How does a small protein grip a surface where positive charges, polar amides and greasy side chains lie close together? Covering the nonpolar parts pays only if the polar groups buried with them find partners to replace water. That is the problem posed by this site on a bacterial BrnT family toxin.

Target sequence: MYNKLRIVFDPEKDKQNQIKHQGVSLIEAVDFDWCEAVYIKDKRRDYGEHRVIAFGILNNRLFVVVFVDRENERRVISLRKANFREVKRYAQT

Starting binder, 91 residues: MSREEERRIMYEVLRRFAPYLRSRGLSPRTAAVILDLFYFLVMGDENEEEEEASFEEALSFMDSFLEEFGLDPEEVFEAMLQFMDRILRSQ

This is the structural model for those sequences.
Amino acid sequence: MYNKLRIVFDPEKDKQNQIKHQGVSLIEAVDFDWCEAVYIKDKRRDYGEHRVIAFGILNNRLFVVVFVDRENERRVISLRKANFREVKRYAQT
Amino acid sequence: MSREEERRIMYEVLRRFAPYLRSRGLSPRTAAVILDLFYFLVMGDENEEEEEASFEEALSFMDSFLEEFGLDPEEVFEAMLQFMDRILRSQ
């Protein structure tokens, strides 16, 4: 049964994420609440892959994850705290 | 105090306030929203996006949101400030 998804990420992307997003490491996506998350397709530009954006709870806070799924792996590209507008929108859904 | 130290203190405040909100019967979803709104009211929006939300807008939304869940905004703010004071006195 599918009781967990394998979270993977590029160590260089993780370093960049921590620099850009107040020390947040991509490894924390392991504890992200994927089950209750809200998902939308990332259409900000053509990445050559099917990127998805998830809004969900991590450490009692709202986070935003960008990822790509392949086979049984979820490749996390970025992870950050939601801003005020995202929290407000999330609260109204 | 440095911005990084302020952030560390706020994370500690939120960590201690989360169980308080949960003990009031709030879902993890609702609790997370309240914690994030309180963070914005104290620290502002630290993301790369423009500073669009005013303190007044955030406060108004917080009050309405708390009332929607049957909570008294003054009581909740007082509890949060008490946690903050306790943390600051322990530093």

Every structure and binding effect here is a computer prediction, not a measurement. The starting binder has no reliable modelled pose, and each design edits the best so far, called the parent sequence.

## Design 1: alanine to valine

What does Ala32→Val do in the binder's second helix? Computed binding goes up sharply, and this becomes the parent sequence. A definite pose appears, with Val32 against the target's Ile57, Arg61 and Tyr90. The extra methyl groups probably fill a nonpolar space that alanine leaves open.

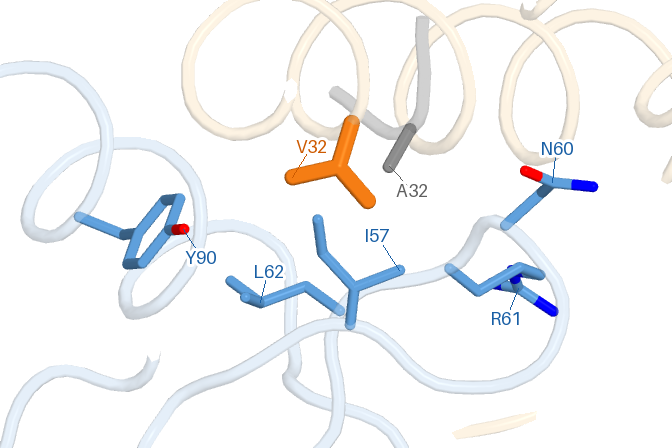
Ala32→Val near the target's Ile57, Arg61 and Tyr90, with the old side chain gray, the new one orange and target residues blue. These views use one predicted model apiece and draw its polar contacts as dashes; the discussion ignores those that don't recur across predictions.

## Design 2: an acid in the loop

And Asn47→Glu, in the loop after that helix? It is predicted to strengthen binding and is kept. Asparagine only brushes the target, whereas glutamate hydrogen-bonds to the target's His21 and lies against its Arg80 and Lys81. Longer reach and negative charge plausibly suit this basic patch.

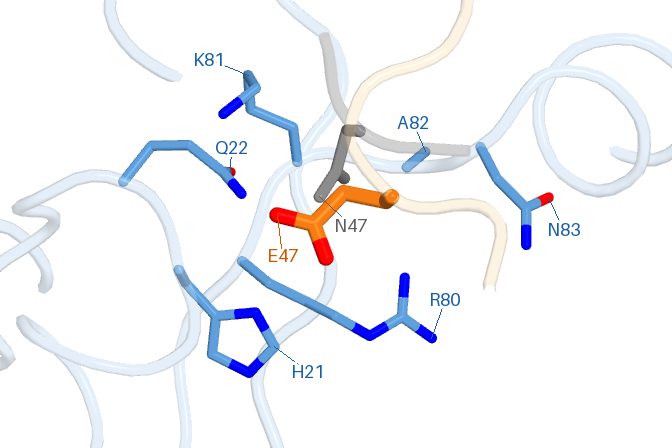
Asn47→Glu beside the target's His21, Arg80 and Lys81.

## Design 3: three polar replacements

How does Arg7→His + Tyr39→Gln + Glu47→Ser fare? Predicted affinity falls steeply, so the parent sequence stays. Gln39 hydrogen-bonds to the target's Arg61, where tyrosine packed, but His7 lets go of the target's Gln22 and Ser47 leaves the basic patch. Serine is probably too short, though the blame may be shared.

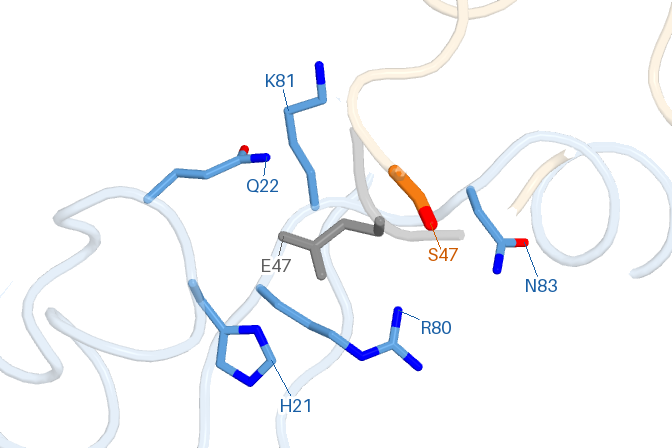
Glu47→Ser near the target's His21, Arg80 and Lys81.

## Design 4: the loop and third helix

What about Glu47→Thr + Phe61→Tyr + Phe65→Ile? The set is predicted to be severely damaging and is dropped. No dependable pose remains. The loop loses its acid while both phenylalanines covering the target's Ala91 change, so the causes cannot be separated.

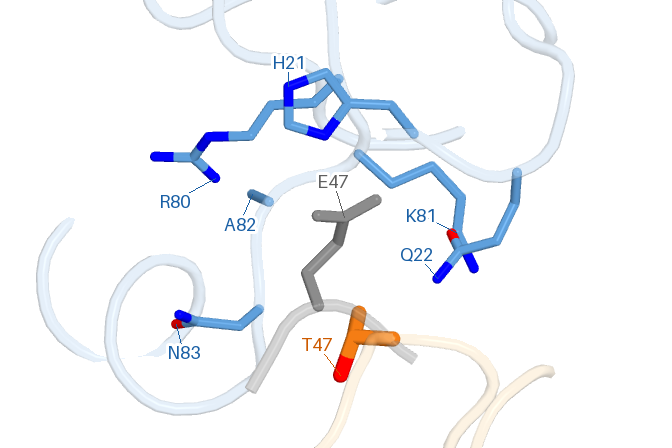
Glu47→Thr with the target's His21, Arg80 and Lys81.

## Design 5: leucines and a tyrosine

Does Phe40→Leu + Glu47→Leu + Glu48→Tyr help? It is expected to hurt and is discarded. Leu40 comes off the target's Phe84, Leu47 moves onto that ring from the basic patch, and Tyr48 finds no lasting partner. The binder's Asp45 also loses its hold. Nonpolar contact seems a poor substitute for the loop's hydrogen bonds.

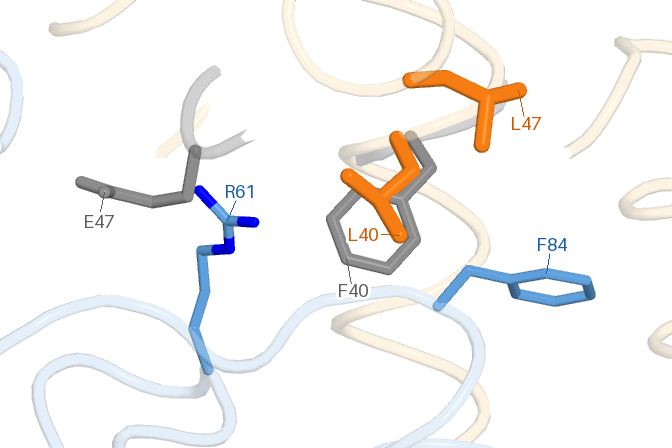
Glu47→Leu and Phe40→Leu near the target's Arg61 and Phe84, with the old binder overlaid on the new pose.

## Design 6: methionine and proline

What follows from Leu37→Met + Glu57→Pro? The pair is predicted to be tolerated, with no real gain, and the parent sequence stands. Met37, in the second helix, retains the target's Phe84 and adds its Val87. Pro57, in the third, stays on Phe84 but gives up a salt bridge to the target's Lys88, which may therefore be dispensable.

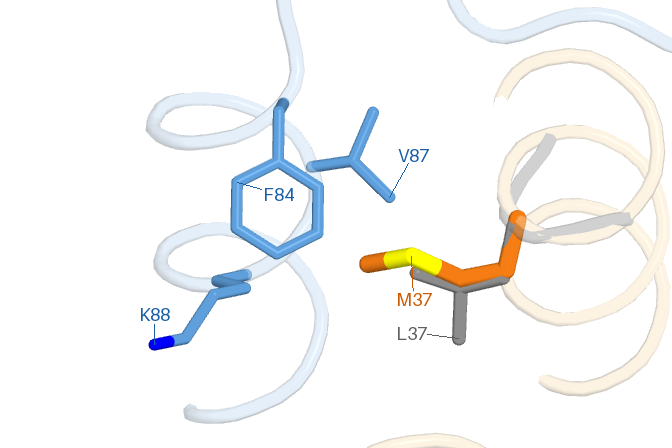
Leu37→Met beside the target's Phe84 and Val87.

## Design 7: two charges and a proline

And Leu35→Glu + Ala53→Pro + Glu57→Arg? Computed binding goes down drastically, and none is kept. The pose becomes uncertain. Glu35 puts a charge where leucine rested on the target's Asn60, Pro53 stiffens the loop by its Phe84, and Arg57 might repel its Lys88.

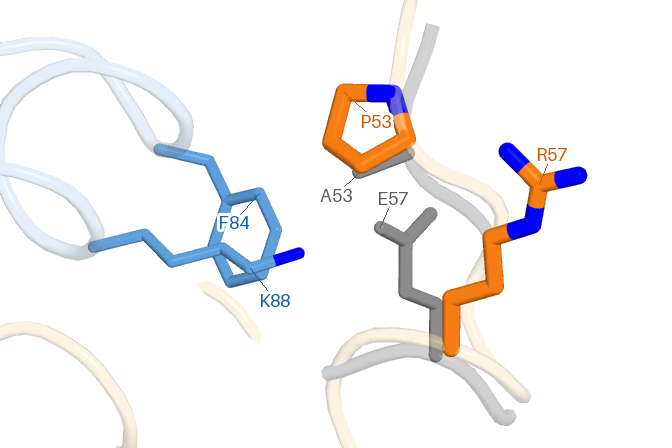
Glu57→Arg and Ala53→Pro near the target's Phe84 and Lys88.

## Design 8: the second and third helices

How about Arg29→Leu + Val32→Leu + Phe61→Asp? These are predicted to weaken binding greatly and are abandoned. Again no pose can be trusted. Leu29 cannot make arginine's hydrogen bonds to the target's Tyr90 and Thr93, Leu32 may crowd valine's space, and Asp61 replaces a packing ring with a charge.

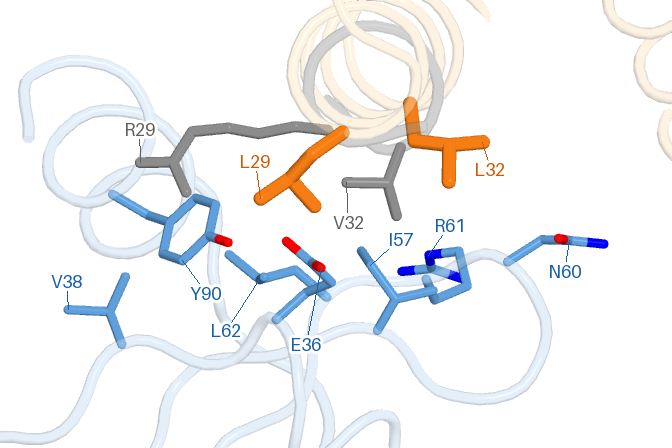
Arg29→Leu and Val32→Leu near the target's Ile57, Arg61 and Tyr90.

## Design 9: arginine to valine

What does Arg29→Val do alone? Predicted affinity falls a long way, leaving the parent sequence unchanged. Valine still touches the target's Tyr90, but the hydrogen bonds to that residue's backbone and to Thr93 vanish. The end of the target's chain apparently wants a long hydrogen-bond donor.

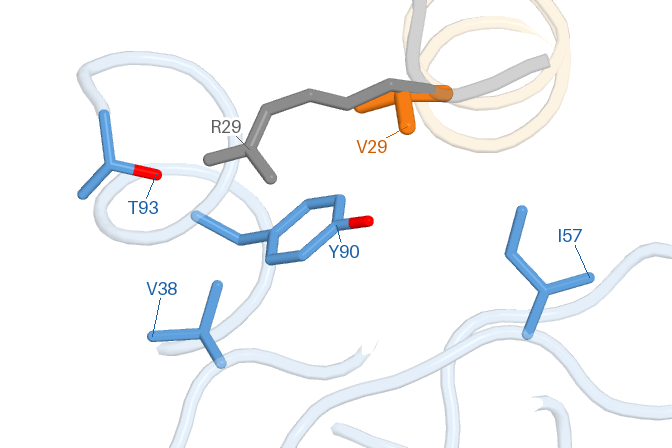
Arg29→Val beside the target's Tyr90 and Thr93.

## Design 10: two arginines

What of Arg15→Gln + Arg29→Lys? The pair is predicted to be advantageous and is carried forward. In the first helix, Arg15 only grazed the target's Asn60, while Gln15 hydrogen-bonds to it and to the neighboring Asn59 backbone. Lys29 preserves bonding to the target's Thr93 and packs along its Tyr90 and Ala91. The new amide bonds may explain the gain, but neither edit is tested alone.

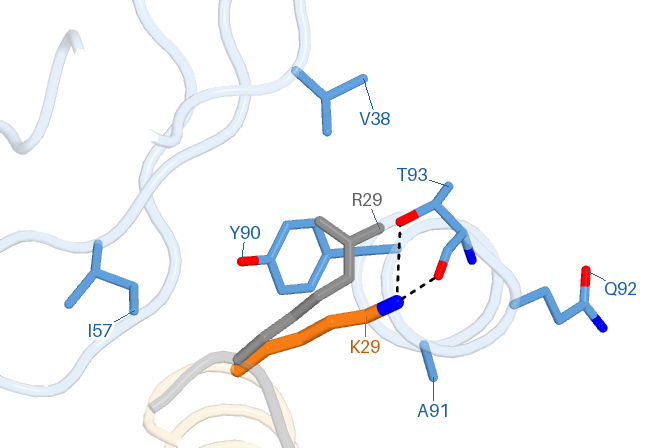
Arg29→Lys with the target's Tyr90, Ala91 and Thr93.

## Design 11: along the second helix

Does Val33→Ile + Asp36→Ser matter? Computed binding holds about level, so neither is adopted. Ile33 covers the target's Tyr90 and Ala91 as valine did. Ser36 surrenders a salt bridge to the target's Arg61 yet keeps the hydrogen bond to its Leu62 backbone, suggesting that charge is optional here.

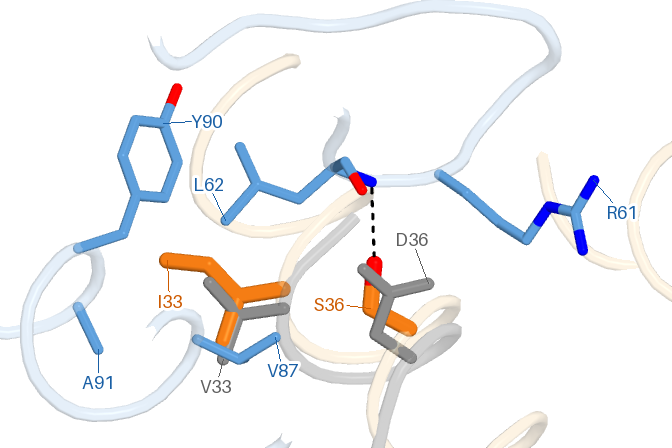
Asp36→Ser and Val33→Ile near the target's Arg61, Leu62 and Tyr90.

## Design 12: three glutamates

What happens with Glu46→Gln + Glu51→Arg + Glu57→Asp? The combination is expected to hurt badly and is set aside. Gln46 loses the salt bridge to the target's Lys81, Arg51 finds no partner, and Asp57 no longer pairs with its Lys88. The binder's Asp45 and Glu47 lose hydrogen bonds too. Since Pro57 shed the Lys88 bridge harmlessly, the less acidic loop is the likelier cause.

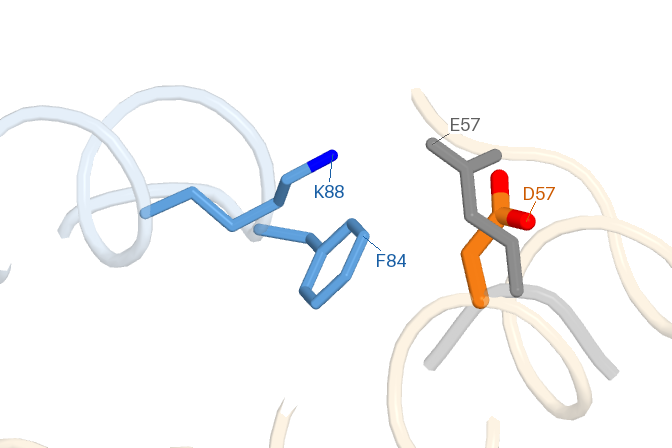
Glu57→Asp beside the target's Phe84 and Lys88.

## Design 13: three scattered positions

And Arg22→Ile + Asp36→Glu + Glu51→Pro? Predicted affinity hardly moves, and the parent sequence remains. Glu36 reproduces aspartate's bonds to the target's Arg61 and Leu62. Binder positions 22 and 51 have little or no contact either way, which fits their apparent freedom.

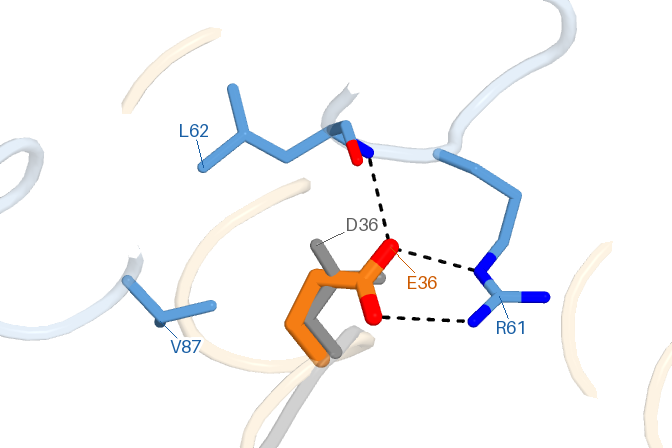
Asp36→Glu with the target's Arg61, Leu62 and Val87.

## Design 14: neighboring prolines

What does Glu52→Pro + Ala53→Pro + Met62→Leu bring? Computed binding goes up, giving a new parent sequence. Pro53 rests on the target's Phe84 just as alanine did, and the other two stay clear of the target. Contacts do not explain the gain, though prolines may steady the loop. Pro53 now looks an unlikely culprit in design 7.

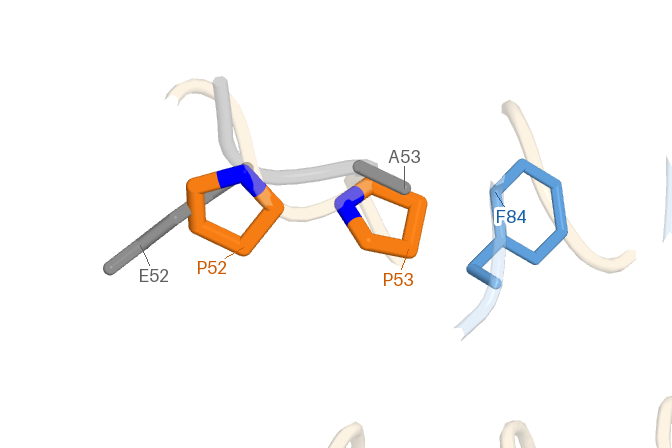
Ala53→Pro and Glu52→Pro near the target's Phe84.

## Design 15: smaller side chains

How does Asp36→Ser + Phe40→Ile + Glu48→Asp turn out? It is expected to help, and all three are retained. Ser36 again keeps its backbone bond, and Ile40 stays on the target's Phe84 while releasing its Asn83 and Val87. Asp48 forms a salt bridge with the target's Arg85 that glutamate lacked, and the binder's Glu47 gains one with Lys81. Better charge pairing is a plausible reason, although no edit is isolated.

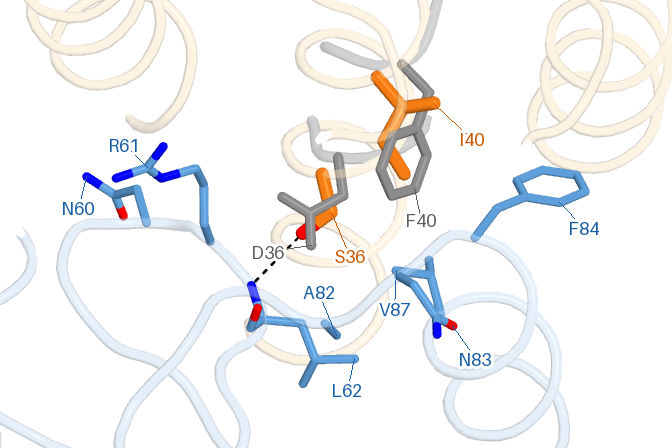
Asp36→Ser and Phe40→Ile near the target's Leu62, Phe84 and Val87.

## Design 16: both helices and the loop

What about Gln15→Asn + Tyr39→Arg + Glu46→Leu? The trio is predicted to weaken binding markedly and is not kept. The shorter Asn15 loses its bonds to the target's Asn59 and Asn60. Arg39 bonds to their backbone but brings positive charge beside the target's Arg61, and Leu46 forfeits the bridge to its Lys81. Each could contribute.

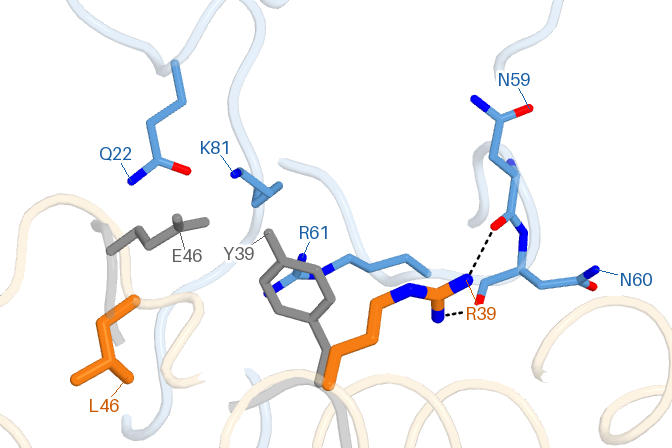
Tyr39→Arg and Glu46→Leu near the target's Asn60, Arg61 and Lys81.

## What the target wants

Design 15 is the overall best, with a confidently modelled interface and far stronger predicted binding than the start.

Final sequence: MSREEERRIMYEVLQRFAPYLRSRGLSPKTAVVILSLFYILVMGDEEDEEEPPSFEEALSFLDSFLEEFGLDPEEVFEAMLQFMDRILRSQ

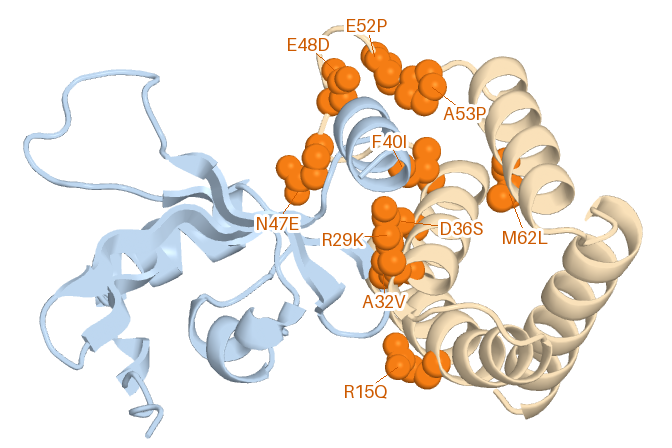
The final complex, with the target pale blue, the binder pale orange and side chains changed from the start as orange spheres.

Single edits give the clearest lessons. The predictions favor valine at binder position 32, against the target's Ile57, Arg61 and Tyr90, and glutamate at 47, facing its His21 and Lys81. At 29 they favor a long donor, lysine or arginine, reaching the target's Thr93.

Grouped edits more tentatively support glutamine at 15 for the target's Asn59 and Asn60, and acids at 46 and 48 for its Lys81 and Arg85. Nonpolar binder residues at 33, 37, 40, 53, 61 and 65 cover the target's helix from Phe84 to Ala91. Position 36 accepts serine or an acid, each bonding to the target's Leu62 backbone.

The predictions argue against short nonpolar residues at 29, stripping the acids from 46 and 47, and placing positive charge near the target's Arg61 or Lys88, though only the first is tested in isolation.